User: How does this starting nanobody sit on its target, a Leptospira OmpA family protein?

Target: MLASLEGKRFQIEGHTDDTPTGIKGYTNWELASSRALNVLHTMIKAGMPEERISAASMGASRPALPNTSPENRSANRRIEIVIVPDLTNLPGMEELKKYSN

Nanobody: QVQLQESGGGLVQPGGSLRLSCAASGSIVSDNIMGWYRQTPGNQRELVATISSSGKPDYADSLKGRFTISRENAENTVYLQMNSLKPEDTAIYYCKYWYIAYDYIYPAYWGQGTQVTVSS

Modelled complex:
Amino acid sequence: MLASLEGKRFQIEGHTDDTPTGIKGYTNWELASSRALNVLHTMIKAGMPEERISAASMGASRPALPNTSPENRSANRRIEIVIVPDLTNLPGMEELKKYSN
Amino acid sequence: QVQLQESGGGLVQPGGSLRLSCAASGSIVSDNIMGWYRQTPGNQRELVATISSSGKPDYADSLKGRFTISRENAENTVYLQMNSLKPEDTAIYYCKYWYIAYDYIYPAYWGQGTQVTVSS
């Protein structure tokens, strides 16, 4: 398993919709960062090598869809796993499914 | 794995047109989204347009009417027709491919980018 990850890197990108958090000093940058770090920690605990993974926050700055409807805003509240390699065998994927409920 | 190859960029006069292409290859998931973002130096990549595998497009509001996105599913290729180009459209245009693995987890792949320069 780990040999199949050799030479590949993964960035866990946190994203929000354009709705403000409503908390002074805690913007969508902080919220997305916290979510990305939670996913990163879950993947490391499940066996992802630390040298192959990083986390980043995009806040609300890079929507997947325009923030013009509740459905689009929901799609923008997401974690992107930005990779060169195949994701089918990534450690931690099963743990992430638990949080999708 | 998914690889993206962009083409069609170049130098064009104001008011001109370009058509960008992005071909996706590898392990393509049938329900996917492809799209275009653009980036100028010192700025973040901004959404230009997306299109789902069912053919539903979405555009950034500022670009409505000048740019048209389309796709050919048989070849997993997305196109961006850019008309009435302005100097402000000068940027690196990046192809993006992503899909929903489950819930809020989106595996995503980026192309290397293709330069579009609008200058007299």

Model: These structures and outcomes are computed, so any effect on binding is a prediction rather than a measurement. With each chain numbered sequentially, the binder's CDR3 pairs backbone to backbone with the target strand running from Arg78 to Ile83. Its framework and CDR2 lie against the target loop from Ser61 to Pro66.

User: What does swapping the binder's Lys96→Tyr do?

Model: This CDR3 lysine forms a salt bridge with target Glu80, close to target Arg78. The predicted effect is strongly negative, and no reliable pose emerges. Tyrosine probably adds awkward bulk while giving up the charge pairing.

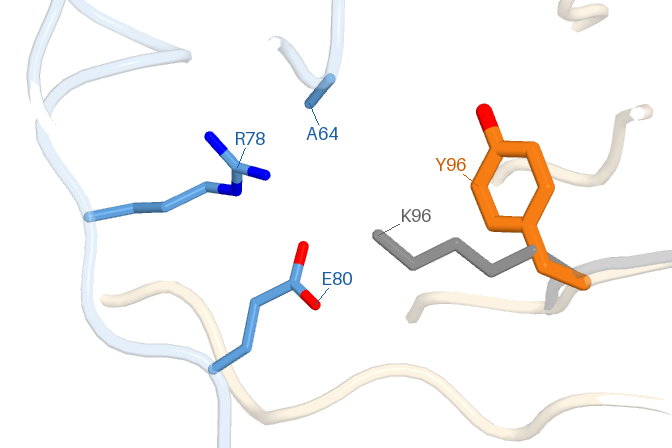
Lys96→Tyr is overlaid on the parent pose near Ala64, Arg78 and Glu80, with the old side chain gray, the new one orange and target residues blue. The close-ups each come from a single predicted structure, whose polar contacts are dashed; some don't hold up in repeat predictions, and the text doesn't count them.

User: And Lys96→Tyr/Tyr102→Leu?

Model: Besides the bridging lysine, this replaces CDR3's Tyr102, which rests against target Met93, Leu96 and Lys97 and hydrogen-bonds to the backbone there. Again the predicted effect is very negative, with an uncertain pose. The lysine swap does that alone, so the leucine's role is unknown.

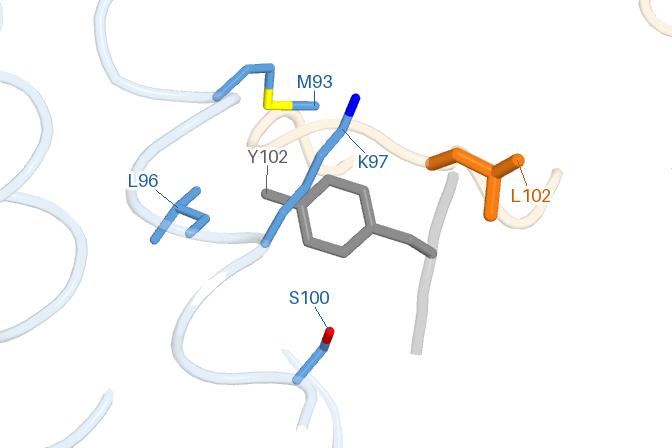
Tyr102→Leu is overlaid on the parent pose beside target Met93, Leu96, Lys97 and Ser100.

User: What about Ala108→Ile?

Model: This CDR3 alanine touches target Glu80 and makes backbone hydrogen bonds with Ile81 and Ile83. The design has a large negative predicted effect and no dependable pose. Isoleucine may be too bulky this close to the paired strands.

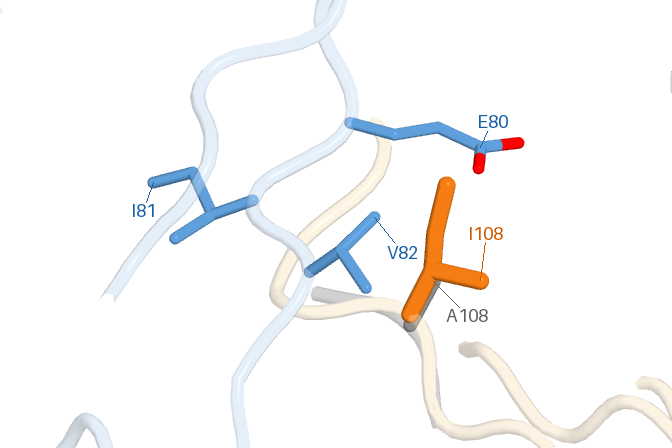
Ala108→Ile is overlaid on the parent pose by target Glu80, Ile81 and Val82.

User: How does Val29→Pro in CDR1 fare?

Model: Val29 has no lasting contact with the target. The predicted effect is sharply negative, leaving the pose unresolved. Contacts don't explain this, though proline could distort the binder's loop.

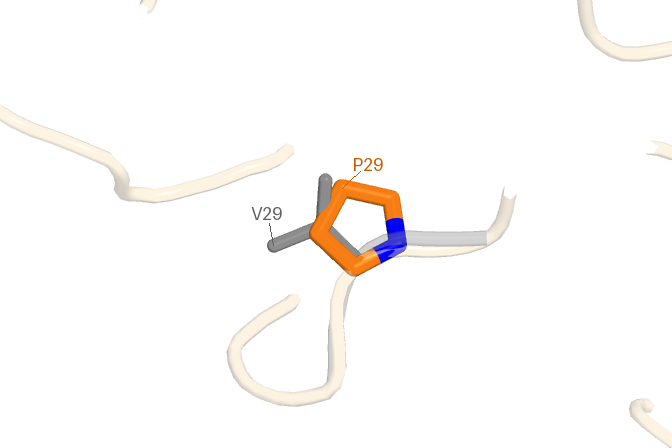
Val29→Pro is overlaid on the parent pose, with no target residue near enough to draw.

User: What happens with Tyr102→Asn/Tyr106→Ala?

Model: Tyr102 lies on the target's Met93, Leu96 and Lys97. Tyr106, also in CDR3, covers target Arg78 and Glu80, hydrogen-bonds to Ala75's backbone, and pairs with Ile79 and Ile81. Together the swaps have a heavily negative predicted effect, and no trustworthy pose results. Losing both rings plausibly removes too much packing, but neither swap can be singled out.

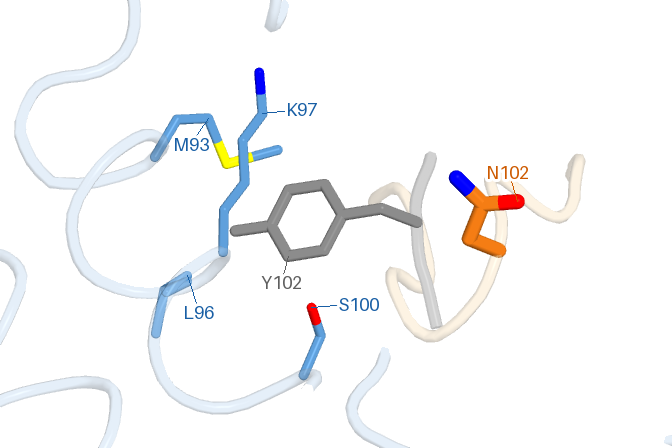
Tyr102→Asn is overlaid on the parent pose near target Met93, Leu96, Lys97 and Ser100.

User: And Pro107→Ile/Ala108→Val?

Model: In CDR3, Pro107 touches target Leu87, while Ala108 meets Glu80 and pairs with the strand. The predicted effect is positive, and this design becomes the parent sequence. Ile107 packs against target Ile81 and Ile83, and Val108 adds target Val82 while keeping alanine's contacts. The binder's Gln1, Tyr37 and Tyr102 lose their packing on target Pro85, Arg62 and Met93, respectively. Both new residues favor strands and suit this hydrophobic stretch, which may explain their joint gain.

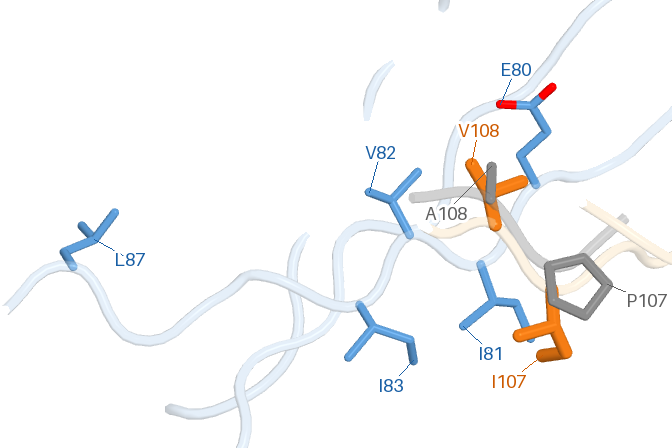
Pro107→Ile/Ala108→Val is shown against target Glu80, Ile81, Val82, Ile83 and Leu87.

User: On that parent sequence, what does Tyr106→Leu do?

Model: Tyr106 now lies on target Arg78 and still pairs with Ile79 and Ile81. The predicted effect is neutral, so tyrosine stays. Leucine keeps those contacts and adds target Glu80, suggesting that a ring is not essential.

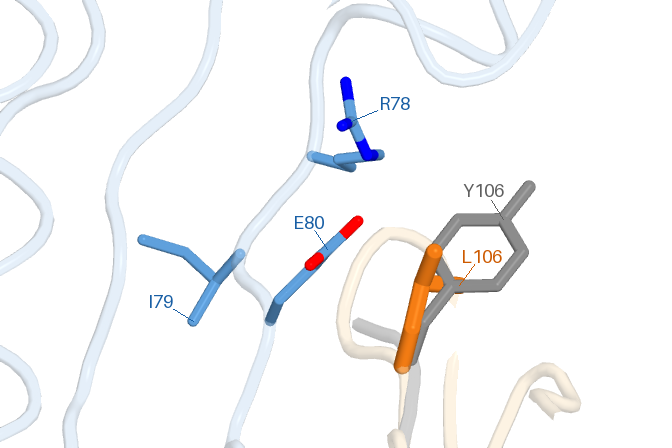
Tyr106→Leu is shown by target Arg78, Ile79 and Glu80, with the old binder overlaid on the new pose.

User: What about Ala101→Leu?

Model: This CDR3 alanine makes no consistent target contact. Here the predicted effect is positive, and Leu101 joins the parent sequence. It only grazes target Ile81. A little extra hydrophobic cover may help, but so faint a contact hardly explains the gain.

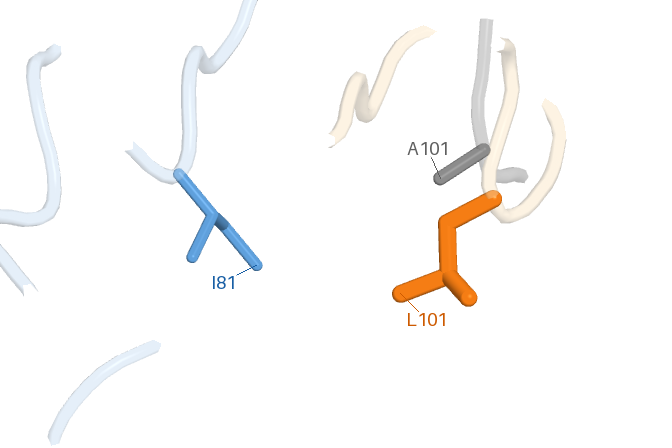
Ala101→Leu is shown near target Ile81.

User: And Leu101→Ile/Tyr104→Lys?

Model: Leu101 brushes target Ile81, while CDR3's Tyr104 packs against target Ile79 and pairs with its backbone. The predicted effect is negligible, and neither swap is kept. Ile101 brushes the same residue. Lys104 retains the backbone bond and trades the packing for hydrogen bonds to target Ser74, near the like-charged Arg77. The binder's Leu47 also picks up target Ala64. Gains and losses may cancel.

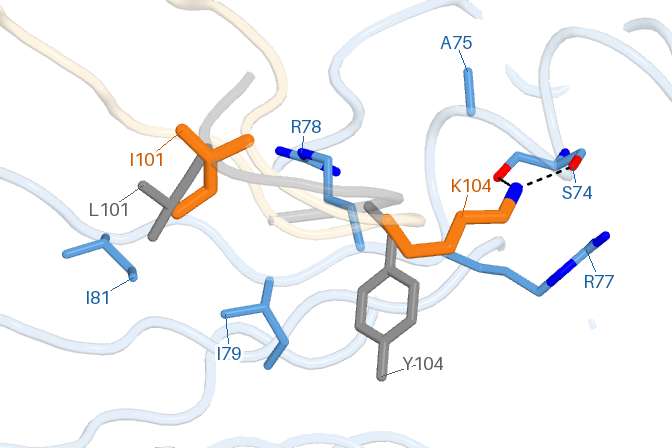
Leu101→Ile/Tyr104→Lys is shown with target Ser74, Arg77, Ile79 and Ile81.

User: Does Ser53→Thr in CDR2 matter?

Model: Ser53 has no regular partner on the target. The prediction is essentially unchanged, so serine stays. Threonine finds no partner either, as fits a mild swap outside the interface.

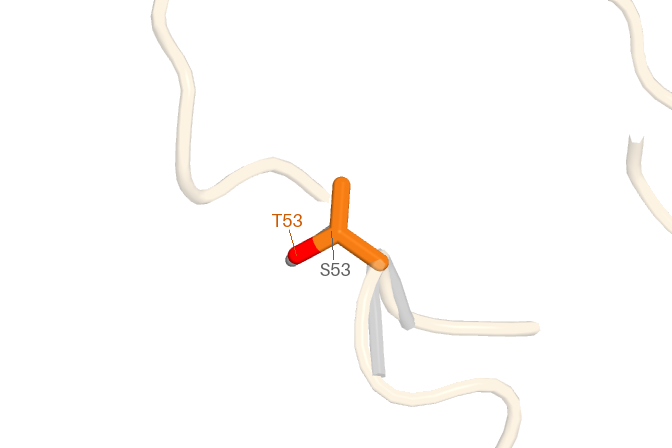
Ser53→Thr is shown with the old binder overlaid on the new pose and no target residue near enough to draw.

User: What about Tyr104→Gly?

Model: Tyr104 meets target Ile79 through both packing and a backbone bond. The design's predicted effect is neutral, and the parent sequence stands. Glycine keeps only the backbone bond. As lysine keeps it too, that bond seems to matter more than the side chain.

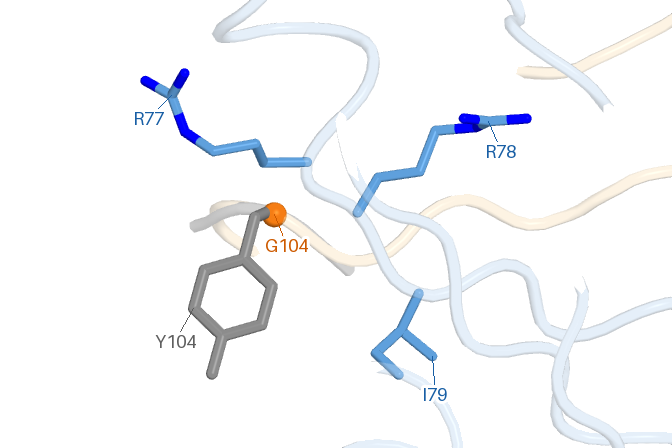
Tyr104→Gly is shown beside target Arg77, Arg78 and Ile79.

User: How does Tyr106→Lys do?

Model: The tyrosine lies over target Arg78, within the paired stretch. A strongly negative effect is predicted. Backbone pairing survives, but lysine puts a positive charge beside Arg78, and the binder's Ile107 loses target Ile83. Charge repulsion is a likely contributor.

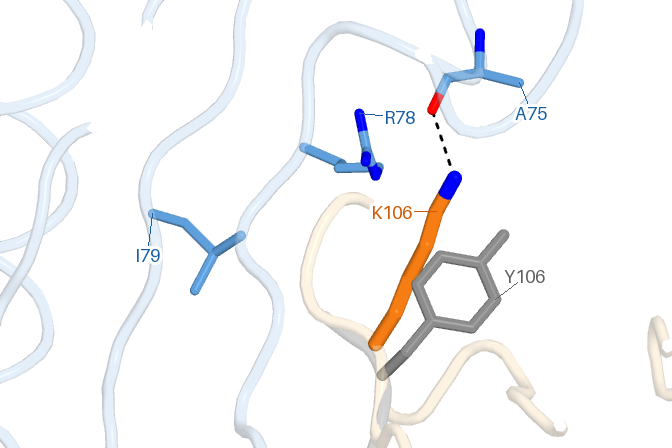
Tyr106→Lys is shown near target Ala75, Arg78 and Ile79.

User: And Tyr106→Ile?

Model: This replaces the same ring on target Arg78. The predicted effect is markedly negative. Isoleucine touches target Arg78 and Glu80 and keeps the backbone bonds, just as the tolerated leucine does, so contacts don't explain the difference. Branching next to the backbone may fit poorly here.

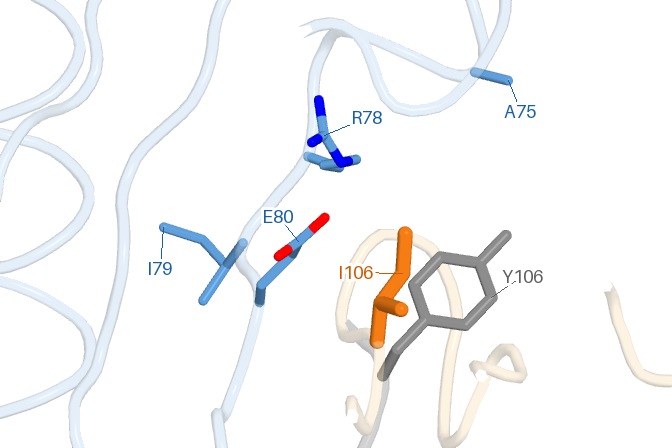
Tyr106→Ile is shown among target Ala75, Arg78, Ile79 and Glu80.

User: What does Tyr106→Asn/Val108→Ile do?

Model: Tyr106 covers target Arg78, Val108 contacts target Glu80 and Val82, and both pair with the strand. Their replacement has a large negative predicted effect. The backbone bonds persist, but Asn106 leaves Arg78 for Glu80, and Ile108 additionally presses on target Ile81. Lost cover at 106 or crowding at 108 could be responsible.

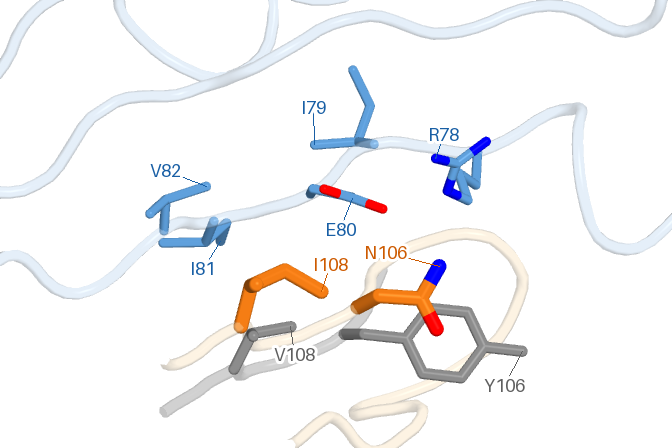
Tyr106→Asn/Val108→Ile is shown along target Arg78 to Val82.

User: What about Lys96→Asp?

Model: Lys96 still forms its salt bridge with target Glu80. The predicted effect is negative. Aspartate holds no target contact, and the binder's Val108 loses target Val82, although its Tyr106 regains Glu80 and the bond to Ala75. As with tyrosine at 96, the missing salt bridge is a plausible cause.

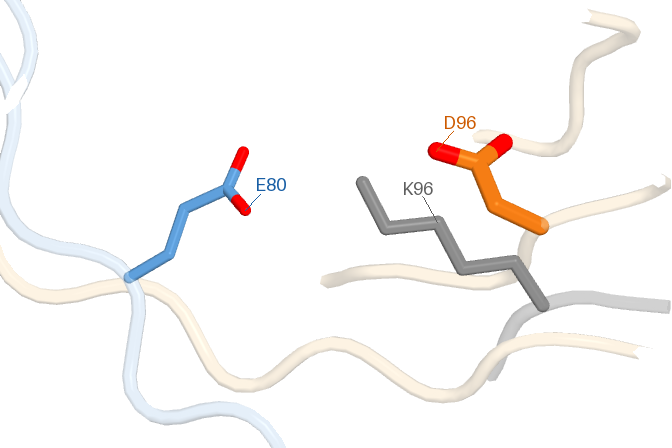
Lys96→Asp is shown near target Glu80.

User: And Trp98→Ser?

Model: This CDR3 tryptophan touches target Ala64 in the starting design but has no stable contact in the parent sequence. The predicted effect comes out positive, and the swap is kept. Serine makes no stable contact either, so contacts offer no explanation. Shedding an unused ring might help the loop settle.

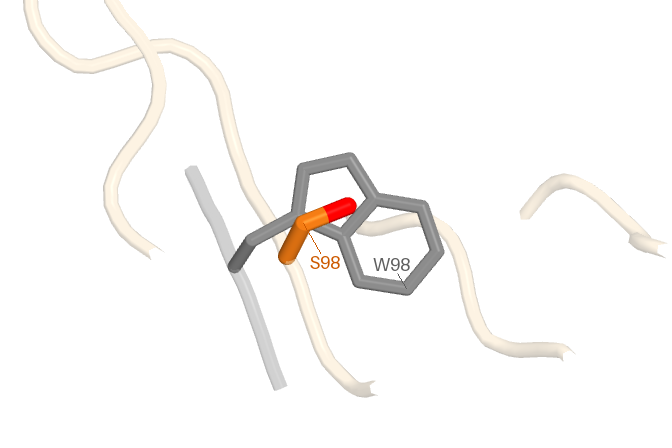
Trp98→Ser is shown with no target residue near enough to draw.

User: Which design is best overall?

Model: The one carrying Trp98→Ser/Ala101→Leu/Pro107→Ile/Ala108→Val is predicted to be far better than the start, with a confidently modelled interface.

Its sequence is: QVQLQESGGGLVQPGGSLRLSCAASGSIVSDNIMGWYRQTPGNQRELVATISSSGKPDYADSLKGRFTISRENAENTVYLQMNSLKPEDTAIYYCKYSYILYDYIYIVYWGQGTQVTVSS

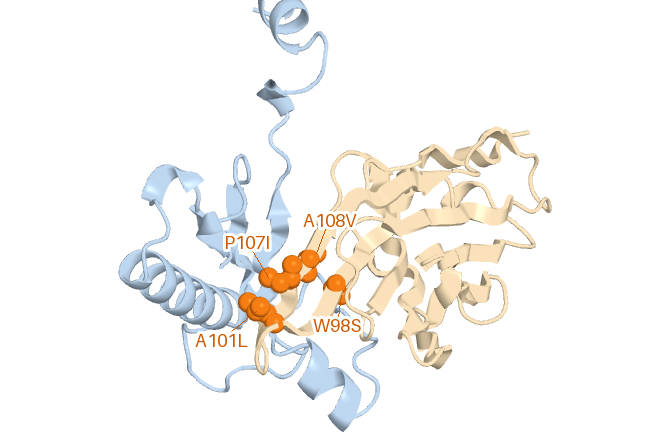
The final complex is shown with the target pale blue, the binder pale orange and the changed side chains as orange spheres.

User: What does this target want from a binder?

Model: The predictions favor a CDR3 whose backbone, at 104, 106 and 108, pairs with target Ile79, Ile81 and Ile83. Hydrophobic side chains line that strand: the binder's Ile105, Ile107, Val108 and Tyr109 cover target Ile79 and Ile81 through Ile83, with Ile107 also reaching Leu2. Binder position 106 does best with tyrosine or leucine over target Arg78, and 96 with lysine facing target Glu80. Position 104 is tolerant, while serine at 98 and leucine at 101 are favored for unclear reasons. The binder's Tyr37, Gln44, Leu47 and Asp58 hold the target's Ser61 to Pro66 loop, though no swap tests them.

The predictions disfavor losing the charge at 96, lysine or isoleucine at 106, isoleucine at 108 and proline at 29.